Mutations in a minibinder against a rhodanese-like domain from Thermoleophilia

The target was a rhodanese-like domain-containing protein from Thermoleophilia, possibly represented here by a single domain. Its site comprised the stretch around R44, S45, T47, S48, A51 and G52, the histidines H61 and H62, a loop from W83 to C87, and helical residues including N88, K92, F111, D112, V115 and R116.

Target sequence: MDTVTQTDIAQAHFANRLAVETDVADVAATLTTHEDDFVLLDVRSRTSYDAGHLPGAVRLHHSEITKESVASLPEGLVIAYCWGPACNGACKAALRLAELGRPVKEMLGGFDHWVRDGHPVETSS

Starting binder, 72 residues: QLFYLSEEVRRQIEFIFEFQAKIREKKGYKKLTEKEYNEIFYQVAKYAAENPEDNDYDYVVDLYLKKLEKKQ

Co-folded model of the target and the binder:
């Protein structure tokens, strides 16, 4: 008895991905238009953040996510990113944020793809 | 030797090194020698193989860079 088709499974899978994932191109476009209010969350090390991050990003490592640290973030949807496809730090951060009830998406491609595509990089002085 | 490091992971560790090297250069730190680079890379690869569920590699790179600085 099969009441679930391959296309049913595919629809659910990709609908979920679209709900909680975004990418470098979408984030870059949103930054230039200020179309949505969101919080860019860099989950990398302090050294990496200081060396370069997305414009306006705040840093919070996924291991430092607590009710208190999340309450200190600006309000709105959180878009978390890490280094790139081989780093699961943004996924870990997104899970912890979602467990705390904070709306969140992961930016696929991370900092690697952001730099590769030539988008602006901010540094800490 | 660690044999389970994918090409994508290797490329990401290399990118982390390249980007951190820029900030070190601006702050006047000495460039890593090839030997130093290879040693840290080996340690990160070893960490990755021993901790398959933890691929937050830049903390590990940062840790070993700080260890090198203390030995100087």
């Amino acid at each position: 008895m099969d009441t679930v088709t391959q296309t049913d499974i595919a629809q659910a899978h990709f609908a979920n991905r679209l709900a909680v994932e975004t990418d470098v191109a979408d984030v870059a476009a949103t930054l230039t238009t200020h179309e949505d209010d969101f919080v860019l969350l860099d989950v990398r090390s302090r050294t990496s953040y200081d060396a370069g991050h997305l414009p306006g990003a705040v840093r919070l490592h996924h291991s430092e996510i607590t009710k208190e640290s999340v309450a200190s973030l600006p309000e709105g949807l959180v878009i978390a990113y890490c280094w790139g496809p081989a780093c699961n730090g943004a996924c870990k951060a997104a899970l912890r944020l979602a467990e705390l009830g904070r709306p969140v998406k992961e930016m696929l491609g991370g900092f690697d793809h952001w730099v590769r595509d030539g988008h602006p990089v901010e540094t800490s002085s | 030797q660690l044999f389970y490091l994918s090409e994508e992971v290797r490329r990401q560790i290399e990118f982390i090194f390249e980007f951190q090297a820029k900030i070190r250069e601006k702050k006047g730190y000495k460039k890593l020698t090839e030997k130093e680079y290879n040693e840290i890379f080996y340690q990160v690869a070893k960490y990755a193989a021993e901790n398959p569920e933890d691929n937050d590699y830049d903390y590990v790179v940062d840790l070993y860079l700080k260890k090198l600085e203390k030995k100087q």

The binder met this site with helix 1, helix 3 and the loop preceding helix 3. Each step mutated the best design so far, termed the incumbent, and was compared with it; all mutations were in the binder. Structures and changes in binding alike were computed, and none was confirmed by measurement.

Applied to the starting design in step 1, R11Y was predicted to disfavor binding. R11, in helix 1, had formed a salt bridge with target D112 while lying near the like charge of target R116. The variant could not be placed on the target with confidence, suggesting that the salt bridge, which tyrosine cannot make, had outweighed the repulsion.

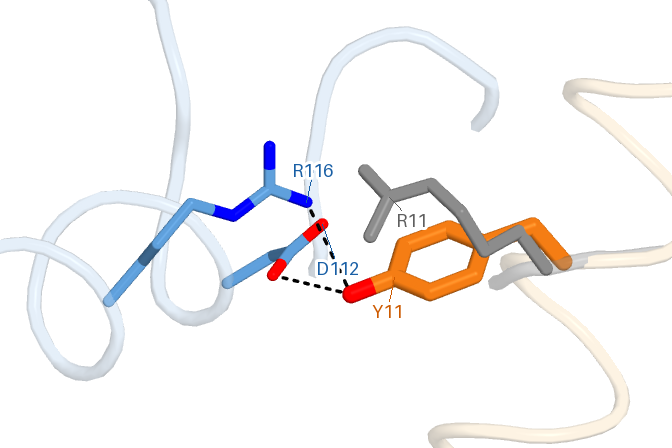
R11Y beside target D112 and R116, with the old side chain gray, the new one orange and target residues blue, as in all close-ups. Throughout, dashed lines are the polar contacts of just the one model drawn; only those that persist from model to model count as bonds in the text.

The F15Y+F19H+Y59K variant of step 2 was predicted to be a much weaker binder than the incumbent, and its position was uncertain. F15 and F19 of helix 1 had both rested on target W83, F111 and V115, while Y59 of helix 3 had contacted target S45, R59 and H61. Added polarity on a hydrophobic patch, or a lysine near a target arginine, could each have been costly.

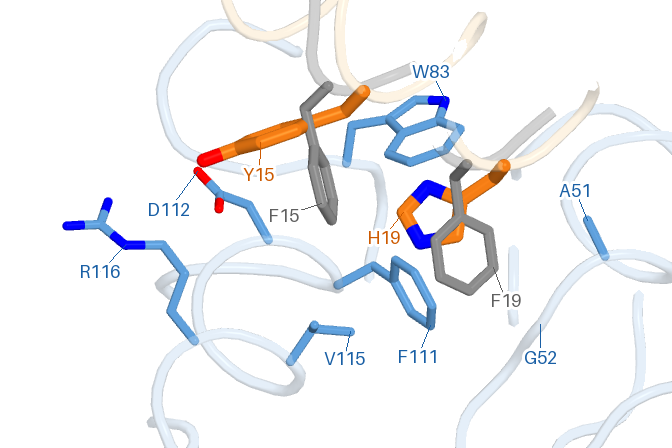
F19H and F15Y with target A51, W83, F111, D112 and V115.

In step 3, the sequence containing E8R+N55D+V61P was predicted to bind more tightly and became the incumbent. In helix 1, E8 had lain near the like charge of target D112, whereas R8 hydrogen-bonded to the backbone of target P85 and packed on A86. In the loop, N55 had touched target A86, C87 and N88; D55 formed backbone and side-chain hydrogen bonds with N88 and a salt bridge with K92. In helix 3, P61 reached target W83, where valine had made no lasting contact. Elsewhere, binder Q12 gained hydrogen bonds to target G84 and D112, and binder Q20 lost its hold on T47 and S48. Better charge matching was a plausible cause, although no mutation was isolated.

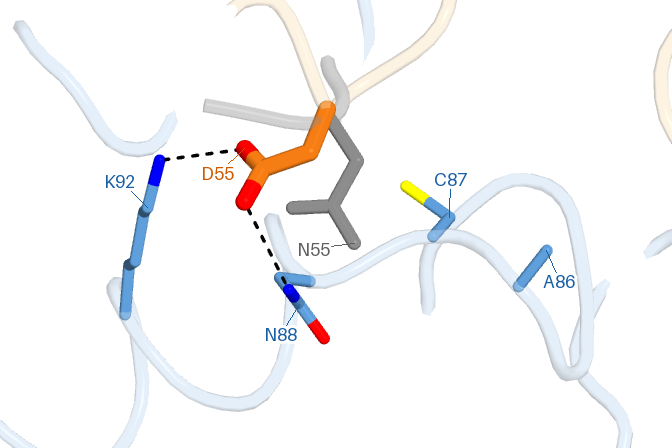
N55D with target A86, C87, N88 and K92.

Applied to the incumbent in step 4, F15W+D55E+D58N was predicted to disfavor binding strongly, and no reliable complex emerged. F15W enlarged a ring already in contact with four target residues, and D55E lengthened the partner of target K92. D58N removed the charge from a helix 3 residue that lay against target R44 and hydrogen-bonded to S45 and H61. Though chemically conservative, any of the three might have upset a close fit.

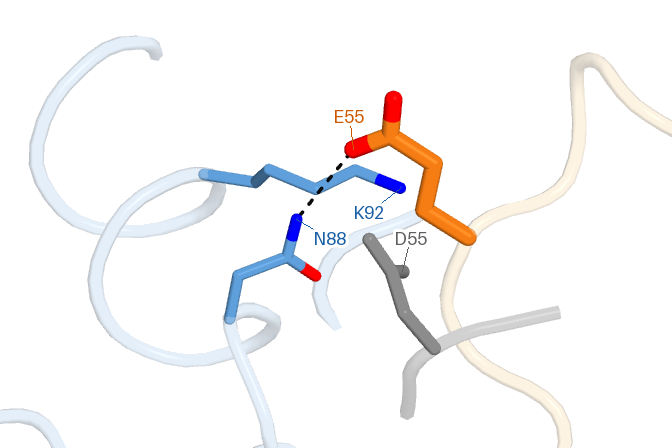
D55E with target N88 and K92.

The Q20L variant of step 5 was predicted to be a much stronger binder and replaced the incumbent. Both side chains at this helix 1 position only grazed target A51, so direct contact did not explain the gain. Elsewhere, binder F19 added packing on target V115, D58 a hydrogen bond to S45, and P61 packing on T47, while Q12 lost its bond to G84. Leucine, which favors helices and needs no polar partner, may have helped the binder settle on the site.

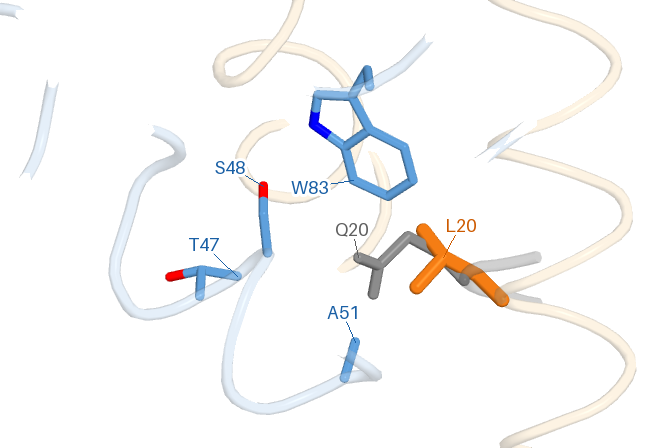
Q20L with target T47, S48, A51 and W83.

In step 6, the sequence containing Q12M+F15R+F19R was predicted to bind far more loosely, without a dependable placement. Q12, in helix 1, had hydrogen-bonded to target D112 and the A86 backbone, which methionine could hardly replicate. The two arginines brought charge to the hydrophobic surface of target F111 and V115, near the positive R116, probably a poor substitute for aromatic packing.

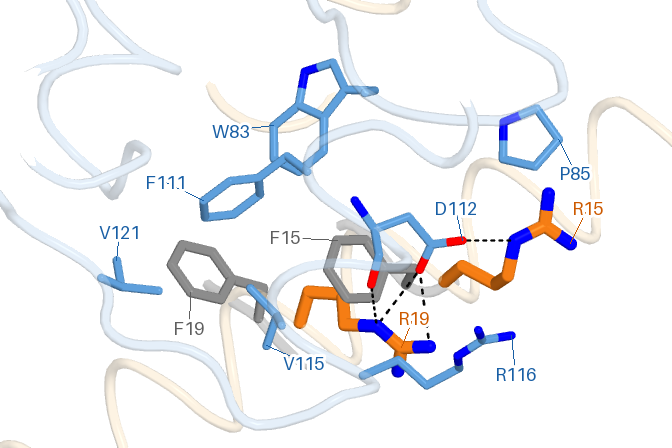
F19R and F15R with target W83, F111, D112, V115 and R116.

Applied in step 7, I16V+I23V+K27Y was predicted to disfavor binding strongly and left the binding geometry unresolved. Of these helix 1 residues, I16 had packed on target W83, I23 had just brushed A51, and K27 had made no consistent contact. Shortening I16 was the most direct change to the interface, but its effect was not separated from the others.

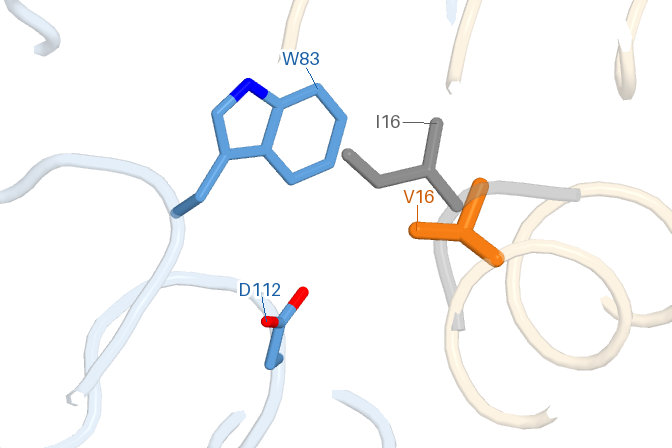
I16V with target W83 and D112.

The E53M+D55N+Y57F variant of step 8 was predicted to differ little from the incumbent and was not retained. All three positions lay in the binder loop. Residue 53 remained marginal to target K92, and F57 covered target W83, A86 and C87 as tyrosine had. N55 kept the backbone hydrogen bond and packing with target N88 but lost the other hydrogen bond and the K92 salt bridge, which thus appeared dispensable in this combination.

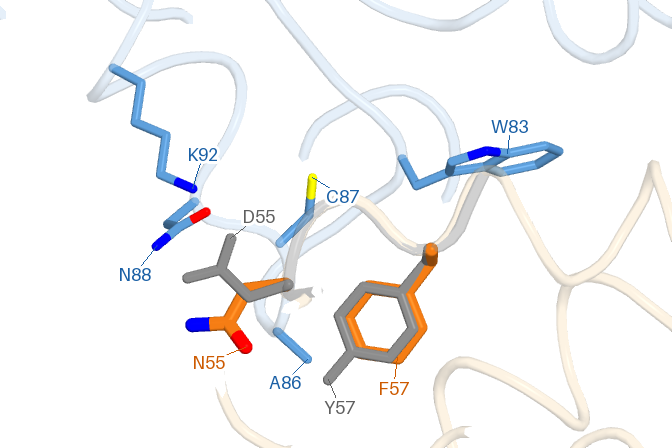
D55N and Y57F with target W83, A86, C87, N88 and K92.

In step 9, the sequence containing Y57F alone was predicted to bind with about the same tightness, and the incumbent stood. The ring stayed on target A86 and C87, though here it no longer packed on W83. The tyrosine hydroxyl therefore seemed to contribute little.

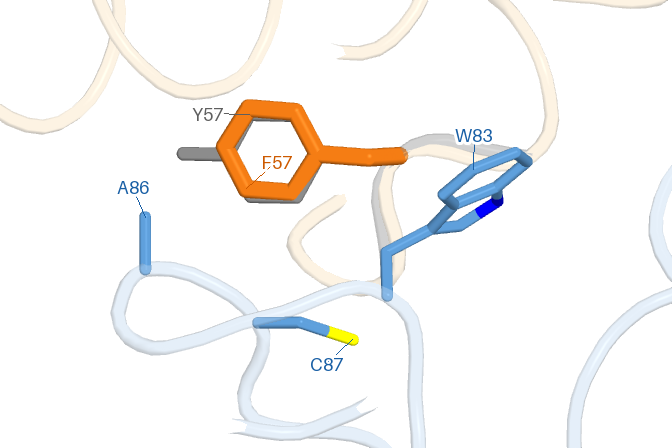
Y57F with target W83, A86 and C87.

Applied in step 10, I16V+Y57W+D58S was predicted to disfavor binding strongly, yielding no trustworthy model of the complex. All three original residues had contacted target W83. D58 had by then become a polar hub, hydrogen-bonding to target S45, S48, H61 and W83, a network that a short, neutral serine was unlikely to sustain. The smaller residue 16 or bulkier residue 57 could also have contributed.

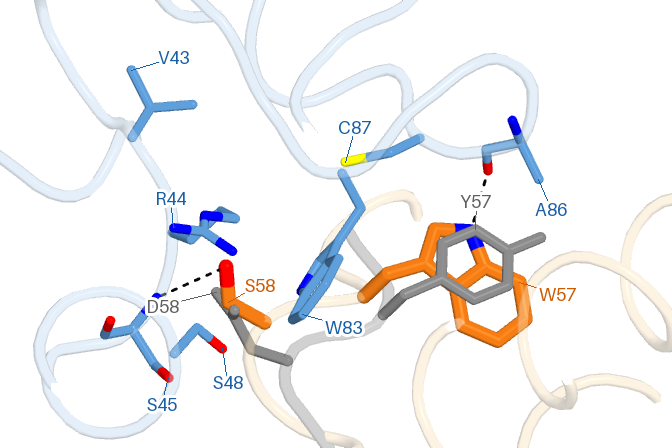
D58S and Y57W with target R44, S45, S48, W83, A86 and C87.

The F15L+D55S+D58E variant of step 11 was predicted to be a much weaker binder, again with no well-defined position. Leucine kept residue 15 hydrophobic but removed the ring that had lain on target W83 and F111, and serine could not form the salt bridge with target K92. Glutamate preserved the charge at 58, but its extra methylene may have displaced the carboxylate from its partners.

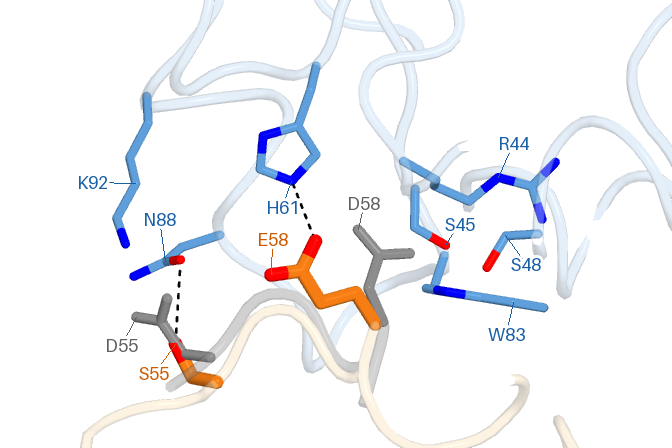
D58E and D55S with target R44, S45, S48, H61, W83, N88 and K92.

In step 12, the sequence containing I23V+Y57L+L65V was predicted to bind about as tightly as the incumbent, which was kept. Residue 23 still skimmed target A51, and residue 65, in helix 3, still skimmed T47. L57 packed only on target A86, and binder D58 lost hydrogen bonds to S45 and W83. These losses carried no evident cost, for reasons the contacts did not reveal. The tolerance of I23V here pointed to I16V or K27Y as the likelier liability in step 7.

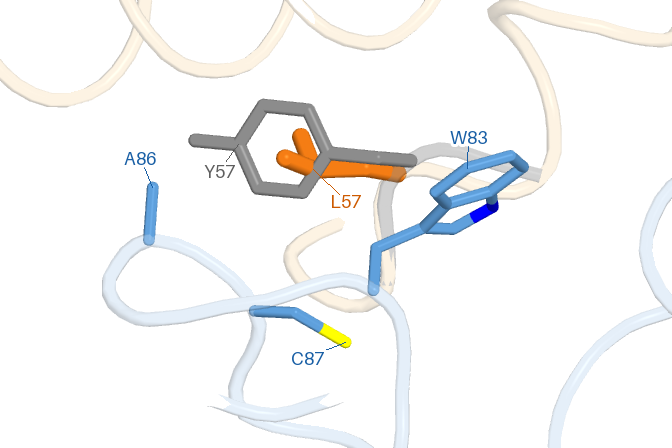
Y57L with target W83, A86 and C87.

Applied in step 13, F19Q+L20Y+L65I was predicted to disfavor binding strongly, and the variant could not be positioned reliably. F19 had covered target A51, G52, F111 and V115, a largely nonpolar surface ill suited to glutamine. L20 and L65 had been peripheral, but the large effect of step 5 cautioned against dismissing the bulkier residue at 20.

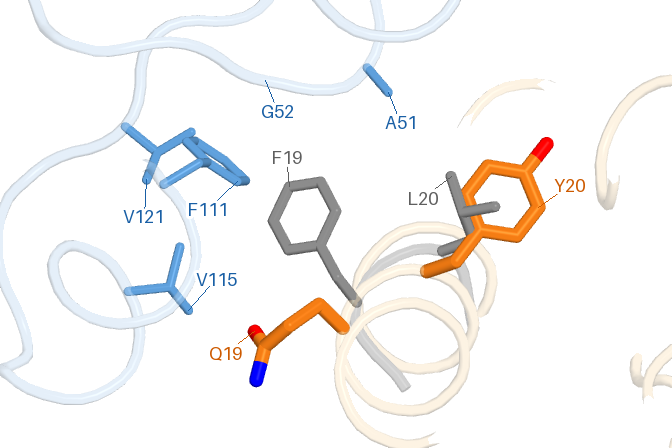
F19Q and L20Y, laid onto the earlier design's pose, with target A51, G52, F111, V115 and V121.

The R8S+Q12S+E18N variant of step 14 was predicted to be a much weaker binder and lacked a credible complex. R8 had hydrogen-bonded to the backbone of target P85, and Q12 to that of A86 and to D112. Serines were probably too short to span these distances from helix 1. E18, on the same helix, had made no regular contact.

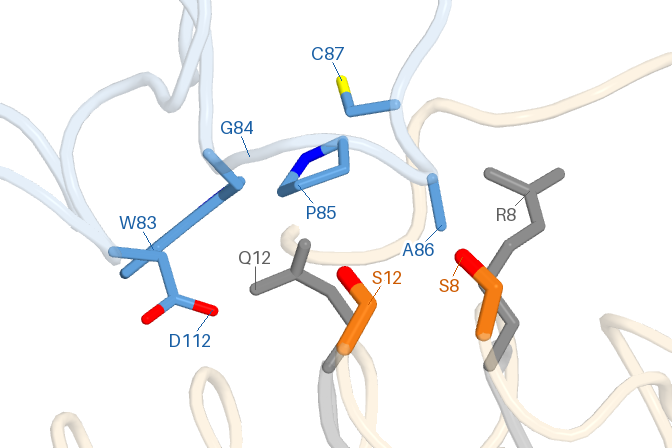
Q12S and R8S with target W83, G84, P85, A86, C87 and D112.

In step 15, the sequence containing Q12F+F15Y+Y57I was predicted to bind far more loosely, with its placement in doubt. A rigid ring replaced the hydrogen-bonding Q12, a hydroxyl was added to F15, and a branched aliphatic residue replaced Y57. All three had packed on target W83, so crowding or poor shape matching around it was plausible. F15Y had also featured in step 2, but neither step isolated it.

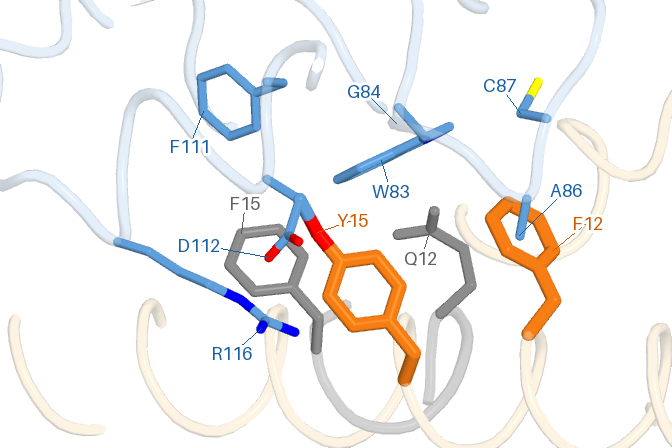
Q12F and F15Y with target W83, G84, A86, C87, F111 and D112.

Applied in step 16, K27E+D58K+D62E was predicted to disfavor binding strongly. K58 made only glancing contact with target S45 and H61, in place of the aspartate's hydrogen-bond network. Nearby in helix 3, E62 packed on target T47 where D62 had hydrogen-bonded to it, and binder P61 left W83. Residue 27 stayed clear of the target. Charge reversal beside target R44, with the loss of that network, was the most plausible cause.

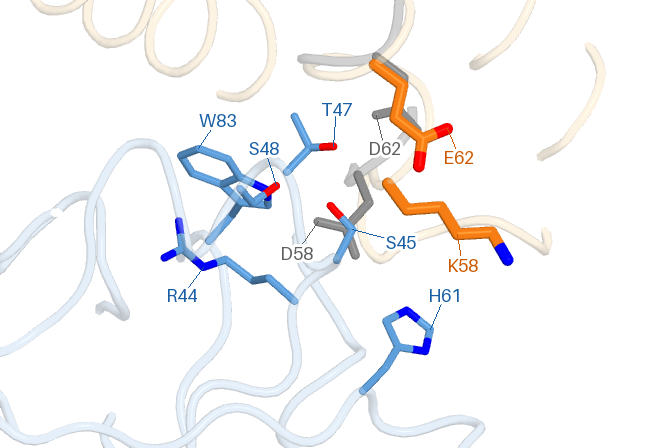
D58K and D62E with target R44, S45, T47, S48, H61 and W83.

The Y59F variant of step 17 was predicted to be essentially no different from the incumbent and was set aside. Although Y59 had touched the target in the starting design, neither ring now did so consistently, which probably left the hydroxyl with no interface role.

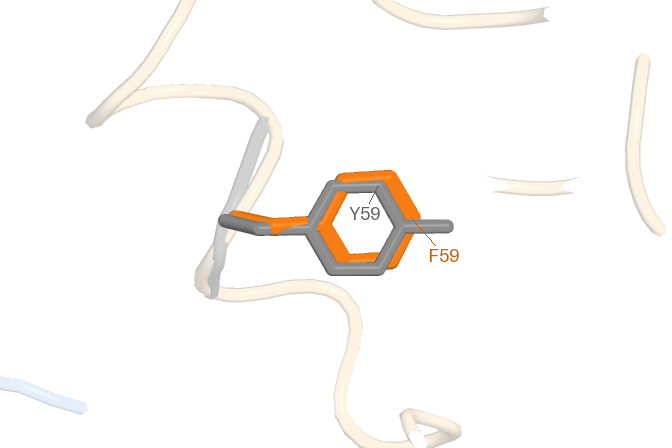
Y59F, with no target residue close enough to be drawn.

In step 18, the sequence containing F17I+F19Y+Y57F was predicted to bind more tightly and became the incumbent. Y19 kept its ring on target A51, F111 and V115 and added a hydrogen bond to the A51 backbone. Residue 17, in helix 1, had no stable contact before or after, and F57 preserved the packing of tyrosine. Binder P61 also gained contact with target S48. Because Y57F alone had been neutral, the new hydrogen bond was an attractive explanation, though an indirect effect of F17I was not excluded.

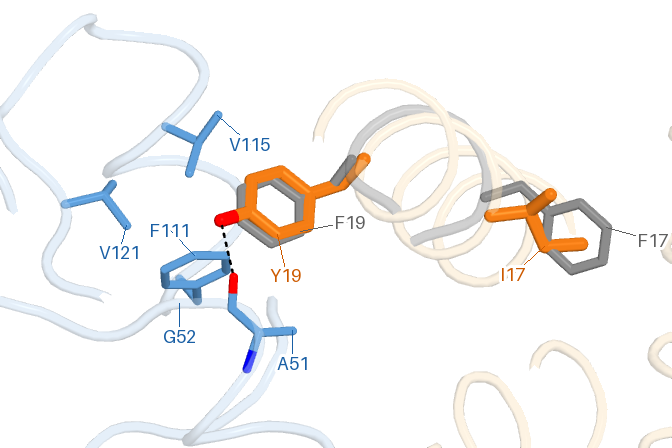
F19Y and F17I with target A51, G52, F111, V115 and V121.

Applied in step 19, Q12L was predicted to be roughly binding-neutral and was not adopted. Leucine gave up the hydrogen bonds to target A86 and D112 but packed more broadly, on W83, G84, A86, C87 and D112. The added packing may have offset the lost polar contacts.

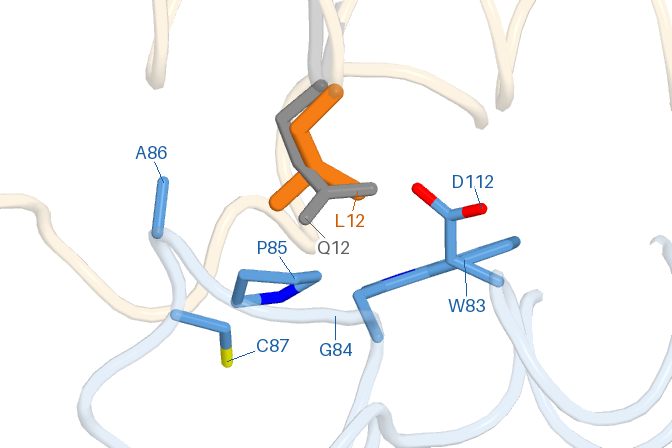
Q12L with target W83, G84, P85, A86, C87 and D112.

The best design overall was that of step 18, carrying E8R+F17I+F19Y+Q20L+N55D+Y57F+V61P. Its interface was modelled with confidence, and it was predicted to bind much more strongly than the starting design.

Final binder: QLFYLSERVRRQIEFIIEYLAKIREKKGYKKLTEKEYNEIFYQVAKYAAENPEDDDFDYVPDLYLKKLEKKQ

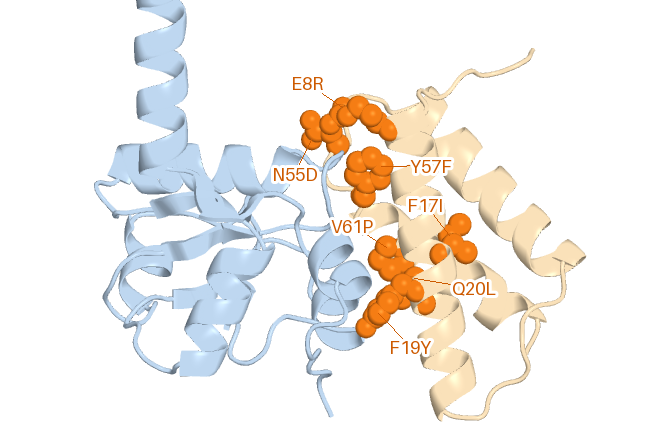
The whole final complex, with the target pale blue, the binder pale orange and side chains that differ from the start as orange spheres.

Overall, the predictions favored hydrophobic coverage of target W83, F111 and V115, bordered by well-placed polar groups. On binder helix 1, this meant phenylalanine at 15, isoleucine at 16 and an aromatic ring at 19, with tyrosine able to bond to the target A51 backbone. Leucine was clearly preferred to glutamine at 20 despite little direct contact. Arginine at 8 reached the backbone of the target loop, and position 12 accepted either glutamine or leucine. In the binder loop and helix 3, the favored design had D55 against target N88 and K92, D56 against target H61 and H62, P61 over target W83, and D58 at the center of the hydrogen bonds around target S45. Position 55 tolerated asparagine, and 57 accepted tyrosine, phenylalanine or leucine.

The predictions argued against replacing binder F15 or D58, shortening I16, placing histidine, glutamine or arginine at 19, or shrinking both 8 and 12 to serine. Each of these was tested only alongside other mutations, so the individual costs remained inferences. The one mutation disfavored on its own, in the starting design, was R11Y, which took a positive charge away from target D112.